# Design review: a minibinder for an Adlercreutzia phosphopantetheinyl transferase

The target is a 4'-phosphopantetheinyl transferase superfamily protein from Adlercreutzia.

Target sequence: MTSAGSPEGEVLMVLPEGLALSKGERAALRRLSPRLGLPDEAPPPSWESDAVLLLKRHLLRRSGGREIRRTTEGKPFIDGQPFFWSLSHDPSLVCAAVAPTAVGIDVEPVAPVTDAAMAALCRVVPQRWARWVMGASEGRARALRFARAWTTAEAALKAMGVGFSHDGVELAGWGGEWLSRGRIVNGCMISVVTRGALLLRWRFVSRTPSGRVGLFSEERGA

Starting binder: MRISRRDLEHHIRLLSRYAPLYARRLGVSSSLTVERSREGGRVIITLIVRVGDEVIEETLELDPDS

Here is the predicted structure of the unmutated complex.
């Protein structure tokens, strides 16, 4: 029986409390790093970098590919991958999106809006998004709108690739070819930009203290 | 304005991504400079973002709790 509903995307989320690796597990994961497309500068070990590697290992296994490579622009990919994917990380939250169509994800903490940050936003997003952010008169309300606009712009960049136009991106709940859905997790705004409407399944990745890897926590949400 | 260390680190990361993207669109260079100084026990952070001839400079006070 095939479903007549919308195609599905998946958002995998790793929280600091959800990832507890032993020294041996960390070492084993890091021995895989040459195949996981690490950037030229390897950061010191941290839960954030461990979570990134764990998600990349998951994506590589899911693809059936041999390694994660990078384009000349530095964008990670897997030869012959049967899905689109995007990854974003922050010291508070690491996420990946997987979808049957173009997808981008971005994660940023919800933080007070500085003058420099606002000036940057005005250069990156359409003017109407900047006005929407400035239209909020409250500290937290403006911080939320800023994070939403910024993460949508970054996610759109990833979904569309080099040379995209922000004019083609719509915030969640608006029409258009590209849709943005947002969610707040652990003080961070997550925006996922997809081509067309997808049912998004939001899943937490976790490990038990027993050291087993790959267990997912119970899915929460609509 | 006053800012926590966590929020400062976030804004530095944000500006570090913004400046190269904007500079590439304009065919110019970019830089981000973060300077720290003290004024009477207060820690002052100066952020200087340069994209070609365009300069954004902002001073912030670092929250002593961070």
């Amino acid at each position: 029986m095939t479903s007549a509903g919308s195609p599905e995307g998946e958002v995998l989320m790793v929280l600091p409390e959800g990832l507890a690796l032993s020294k041996g597990e960390r070492a084993a994961l890091r021995r895989l790093s040459p195949r996981l497309g690490l950037p030229d500068e390897a950061p010191p070990p941290s839960w954030e970098s461990d979570a990134v590697l764990l998600l990349k290992r998951h994506l590589l296994r899911r693809s059936g590919g041999r390694e994660i490579r990078r384009t000349t622009e530095g964008k990670p990919f897997i030869d012959g991958q049967p899905f689109f994917w995007s990854l974003s990380h922050d010291p508070s939250l690491v996420c990946a999106a997987v979808a049957p169509t173009a997808v981008g994800i971005d994660v940023e903490p919800v933080a007070p809006v500085t003058d420099a940050a606002m000036a940057a936003l005005c250069r990156v997003v359409p003017q109407r998004w900047a006005r929407w952010v400035m239209g909020a008169s409250e500290g937290r309300a403006r911080a939320l709108r800023f994070a939403r606009a910024w993460t949508t712009a970054e996610a759109a960049l990833k979904a569309m690739g080099v040379g995209f136009s922000h004019d083609g991106v719509e915030l969640a709940g608006w029409g258009g070819e590209w849709l943005s859905r947002g969610r707040i997790v652990n003080g961070c705004m997550i925006s996922v930009v997809t081509r067309g409407a997808l049912l998004l399944r939001w899943r937490f990745v976790s490990r038990t203290p027993s050291g087993r890897v790959g267990l997912f926590s119970e899915e929460r949400g609509a | 304005m006053r800012i926590s260390r966590r929020d400062l680190e976030h804004h530095i990361r944000l500006l570090s991504r913004y400046a190269p993207l904007y500079a590439r669109r304009l065919g110019v260079s970019s830089s981000l400079t973060v300077e720290r100084s003290r004024e009477g026990g207060r820690v002052i952070i100066t952020l200087i973002v340069r994209v070609g001839d365009e300069v954004i400079e902002e001073t912030l006070e670092l929250d002593p709790d961070s």

All structures here are modeled, and every effect on binding is a prediction, not a measurement.

## Strand 3 and the N-terminus

The first candidate puts methionine in place of the binder's Leu14, lysine in place of Glu58 and phenylalanine in place of Leu60. Leu14 rests against the target's Phe146 and Trp150, Glu58 hydrogen-bonds to its backbone at Asp115 and Ala116, and Leu60 touches its Thr114. With these substitutions, binding is expected to fall sharply relative to the reference (the best design so far, here the starting binder). No reliable bound structure emerges, and the causes cannot be separated.

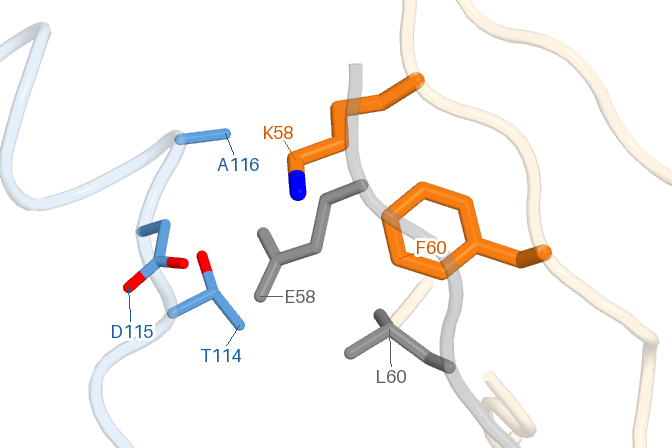
Lysine at 58 and phenylalanine at 60 near the target's Thr114, Asp115 and Ala116, with old side chains gray, new ones orange and target residues blue. In every panel, a dashed line is a polar contact in that particular model; the text counts only contacts that most of the models share.

Next come asparagine in place of Met1, valine in place of Ile56 and tyrosine in place of Glu58. Met1 touches the target's Thr114, and Ile56 covers its Ala116 and Ala119. This candidate is predicted to perform worse than the reference. Its placement is uncertain, and losing the Glu58 carboxylate is one possible cause.

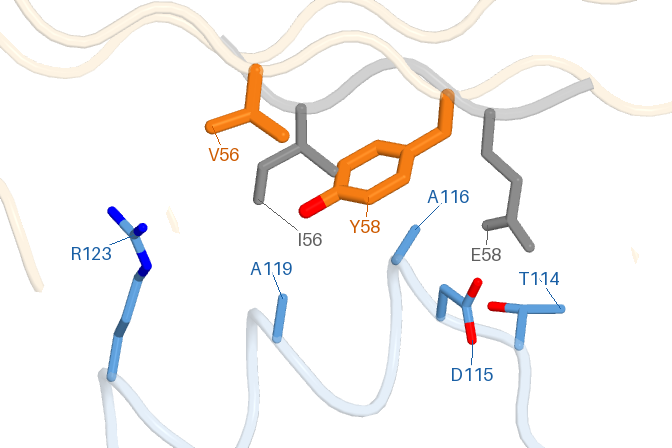
Tyrosine at 58 and valine at 56 beside the target's Thr114, Asp115, Ala116, Ala119 and Arg123.

## Helix 1 and the neighboring strand

Arginine goes in place of Pro20, a helix 1 residue with no lasting target contact. The computed effect is improved engagement, and this candidate becomes the reference. Arg20 makes no steady contact either, but hydrogen bonds appear from binder Arg24 to the backbone of target Glu73 and from binder Glu58 to target Thr114, while Ile56 reaches the target's Ala120. Proline cannot donate a backbone hydrogen bond, so its removal probably regularizes the helix.

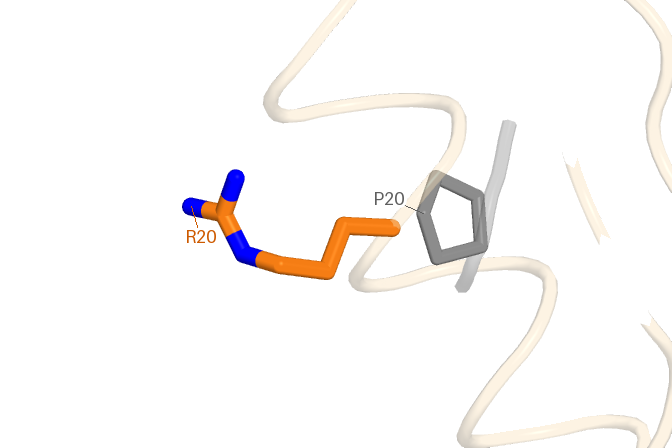
Arginine in place of Pro20, with no target residue near enough to draw.

The next candidate has leucine in place of Arg17, glutamine in place of Arg24 and glutamate in place of Val55. Arg17 forms salt bridges with the target's Glu108 and Glu154, Arg24 bonds to its Glu73 backbone, and Val55 grazes its Arg123. Compared with the reference, the model shows a loss of affinity. Leu17 still touches Glu154, while Gln24 and Glu55 hold no contact. The lost polar interactions may contribute, though none is tested alone.

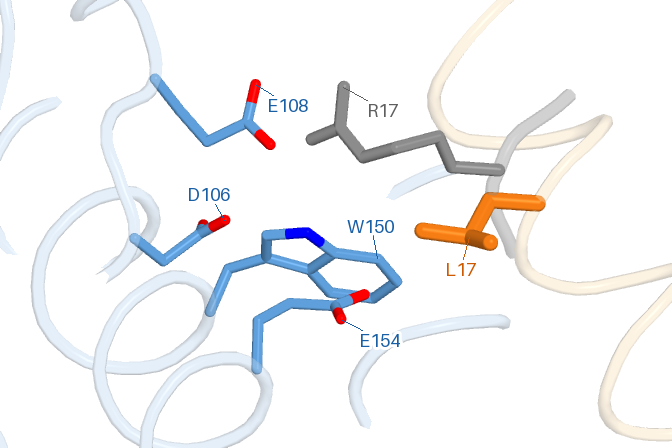
Leucine in place of Arg17 among the target's Asp106, Glu108, Trp150 and Glu154.

Alanine goes in place of Ile56, which lies across the target's Ala116, Ala119, Ala120 and Arg123. If the binder takes this on, engagement will likely be impaired. Ala56 loses those contacts, suggesting that this flat, alanine-rich helix face needs the binder to supply nonpolar bulk.

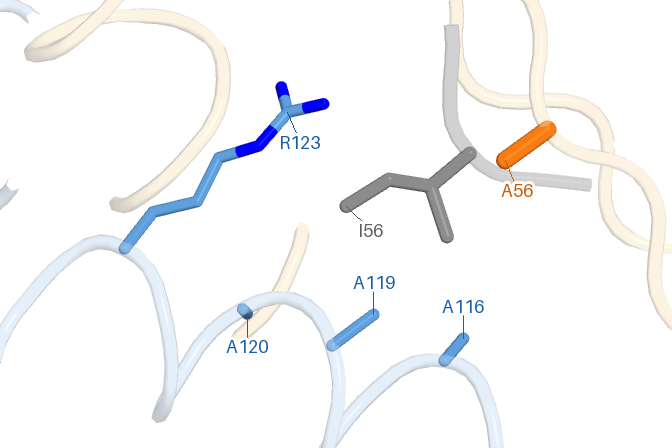
Alanine in place of Ile56 opposite the target's Ala116, Ala119, Ala120 and Arg123.

Lysine goes in place of Arg25, which leans on the target's Ser165. The substitution is predicted to leave binding about unchanged, and the reference stays. Lys25 only brushes the target's Phe164 and His166, so either long, basic side chain seems acceptable here.

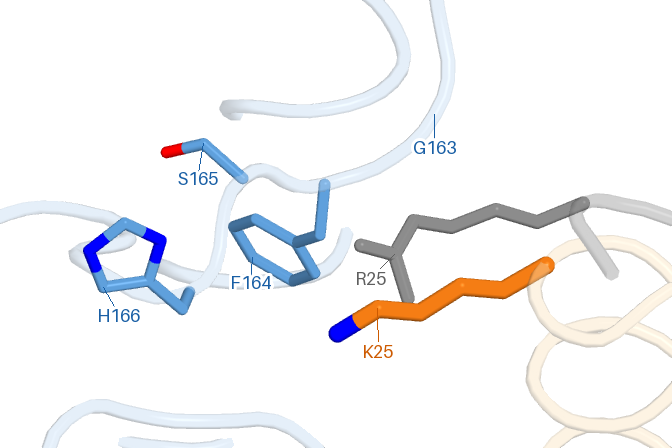
Lysine in place of Arg25 by the target's Phe164, Ser165 and His166.

Lysine in place of Glu58 now comes alone. The glutamate hydrogen-bonds to the target's Thr114 and its Asp115–Ala116 backbone, while sitting near the like charge of Asp115. Binding is expected to drop far below the reference. The model finds no dependable docking. Although lysine might seem a good partner for Asp115, it cannot accept hydrogen bonds from the backbone amides that open this target helix, which probably matters more.

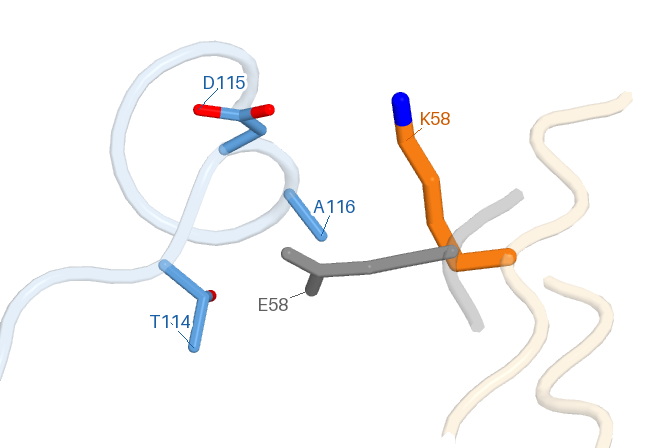
Lysine in place of Glu58 at the target's Thr114, Asp115 and Ala116.

## The contact face of helix 1

This candidate carries valine in place of Tyr22, lysine in place of Arg24 and isoleucine in place of Arg25. Tyr22 lightly touches the target's Arg123, Val124 and Phe164, while the arginines meet its Glu73 and Ser165. It is predicted to perform far worse than the reference. Lys24 keeps the backbone bond, Ile25 meets Phe164 and Val22 remains in light contact, so the contacts explain little. Beta-branched valine and isoleucine may weaken the helix.

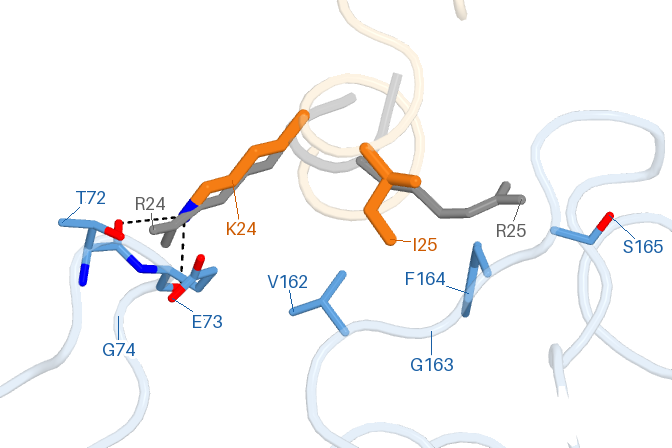
Isoleucine at 25 and lysine at 24 near the target's Glu73, Phe164 and Ser165.

Next are arginine in place of His10, methionine in place of Leu14 and isoleucine in place of Tyr18. His10 lies against the target's Glu108 and Pro109, while Leu14 and Tyr18 cover its nonpolar patch of Ala120, Val124, Phe146 and Trp150. The computed effect is greatly reduced engagement. No trustworthy complex results, possibly because both residues on that patch change shape together.

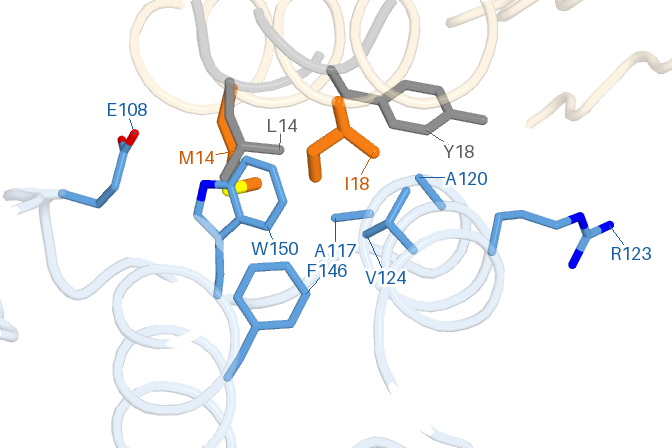
Isoleucine at 18 and methionine at 14 facing the target's Ala120, Val124, Phe146 and Trp150.

Another candidate has asparagine in place of His11, arginine in place of Glu35 and threonine in place of Ile48. His11 bonds to the backbone of target Pro112 and touches Thr114, while the other two, on strands 1 and 2, make no steady contact. The model shows a gain in affinity, and all three substitutions enter the reference. Asn11 hydrogen-bonds to Thr114, a plausible source of the gain, although the strand changes could also contribute. Binder Arg24 loses its bond to target Glu73, which therefore looks dispensable.

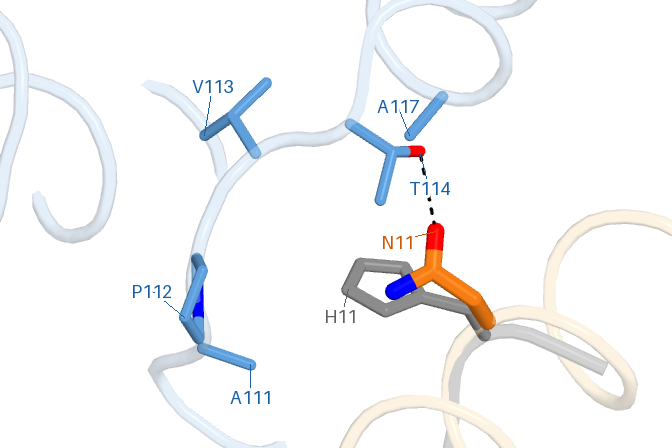
Asparagine in place of His11 along the target's Pro112, Val113 and Thr114.

Tyrosine in place of Leu15 comes with aspartate in place of Arg17 and isoleucine in place of Tyr22. The original residues meet the target's Ala116, its Glu108–Glu154 pair and its Arg123, respectively. With these changes, engagement will likely be severely impaired. The binder finds no convincing position. Aspartate may be repelled by the glutamates, tyrosine may crowd Ala116, and position 22 again turns beta-branched.

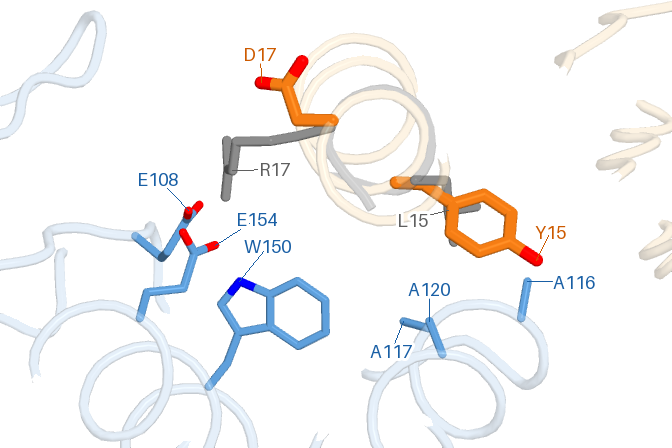
Tyrosine at 15 and aspartate at 17, overlaid on the earlier pose, near the target's Glu108, Ala116 and Glu154.

Proline in place of Arg6 joins methionine in place of Arg17 and alanine in place of Tyr22. Arg6 has no stable contact, Arg17 bridges to the target's glutamates, and Tyr22 touches its Arg123. The set is predicted to leave binding roughly unchanged and is not carried forward. Met17 lies against target Glu154, Ala22 meets Phe164, and binder Asn11 gains backbone bonds to Pro112 and Thr114. Neither the Arg17 salt bridges nor the Tyr22 ring appears essential, though the new contacts may mask a cost.

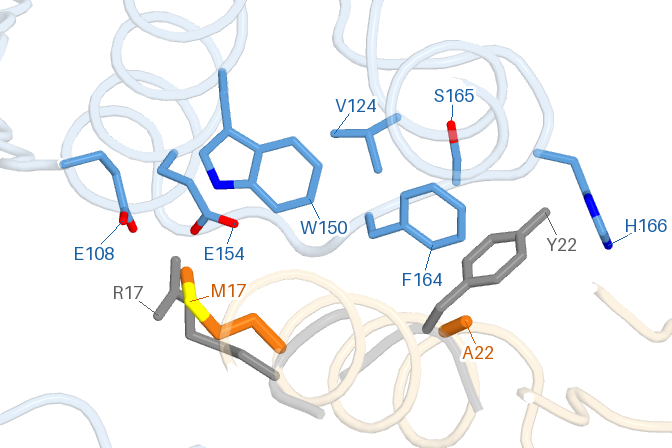
Methionine at 17 and alanine at 22 with the target's Glu108, Val124, Glu154 and Phe164.

Next come alanine in place of Leu14, tryptophan in place of Tyr18 and glycine in place of Val55. Leu14 contacts the target's Phe146 and Trp150, Tyr18 sits among its Ala120, Arg123, Val124 and Trp150 with a hydrogen bond to Arg123, and Val55 skims Arg123. Binding is expected to decrease steeply. Ala14 no longer reaches Phe146, Trp18 keeps the same neighbors without the hydrogen bond, and Gly55 loses contact. A gap at 14, excess bulk at 18 or a looser strand could each be responsible.

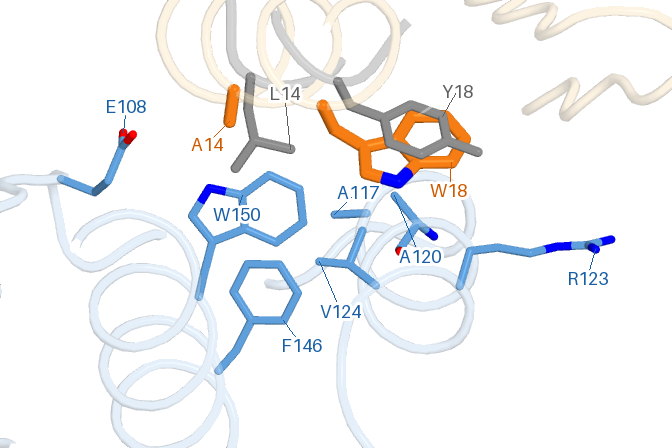
Tryptophan at 18 and alanine at 14 against the target's Ala120, Arg123, Val124, Phe146 and Trp150.

Isoleucine goes in place of Asn11, which hydrogen-bonds to the target's Thr114. This candidate is predicted to perform far worse than the reference. It yields no credible complex. Histidine and asparagine both hydrogen-bond to this target loop, so a branched, nonpolar side chain probably leaves polar groups unsatisfied.

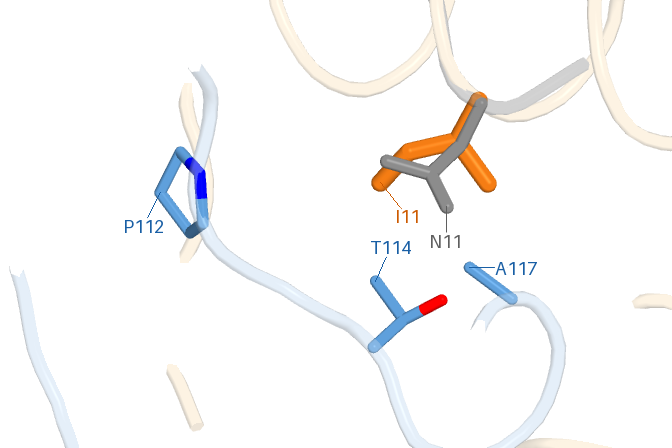
Isoleucine in place of Asn11, overlaid on the earlier pose, near the target's Pro112, Thr114 and Ala117.

Phenylalanine goes in place of Tyr18, whose ring sits on the target's nonpolar patch and which hydrogen-bonds to its Arg123. The computed effect is greatly improved engagement, and the substitution is kept. Phe18 retains the contacts with Ala120, Arg123, Val124 and Trp150 without that bond, and binder Glu58 no longer crowds the charge of target Asp115. Burying the hydroxyl may have cost more than its hydrogen bond returned.

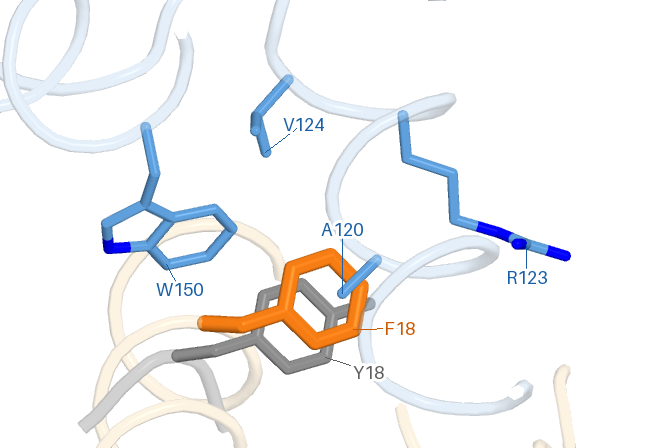
Phenylalanine in place of Tyr18 among the target's Ala120, Arg123, Val124 and Trp150.

## The whole interface

The best design carries Asn11, Phe18, Arg20, Arg35 and Thr48. It is predicted to bind far better than the starting binder, with a confidently modeled interface.

Final binder: MRISRRDLEHNIRLLSRFARLYARRLGVSSSLTVRRSREGGRVIITLTVRVGDEVIEETLELDPDS

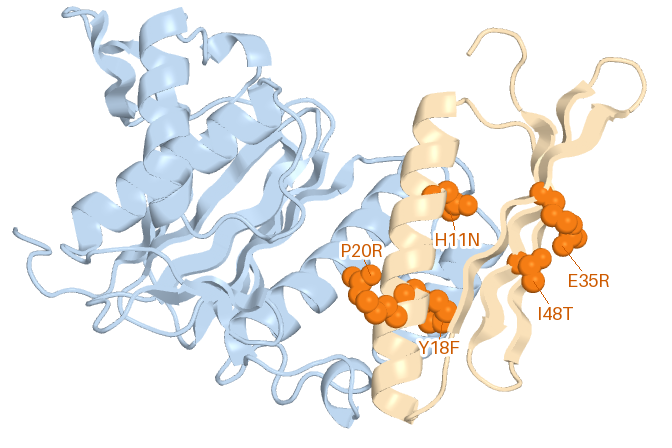
The final complex, with the target pale blue, the binder pale orange and the substituted side chains as orange spheres.

The predictions favor phenylalanine at binder position 18 on the target's Val124–Trp150 patch, with leucine beside it at 14, although 14 is never varied alone. Binder Ile56 supplies the bulk that the target's alanine-rich helix face appears to need. Around the target's Thr114, they favor hydrogen-bonding side chains: asparagine at binder position 11 and glutamate at 58. Binder positions 17, 22 and 25 look more tolerant.

They argue against lysine at 58, isoleucine at 11, alanine at 56 and proline at 20. With less certainty, because these come only in combinations, they also disfavor an acid at 17 and beta-branched residues at 22.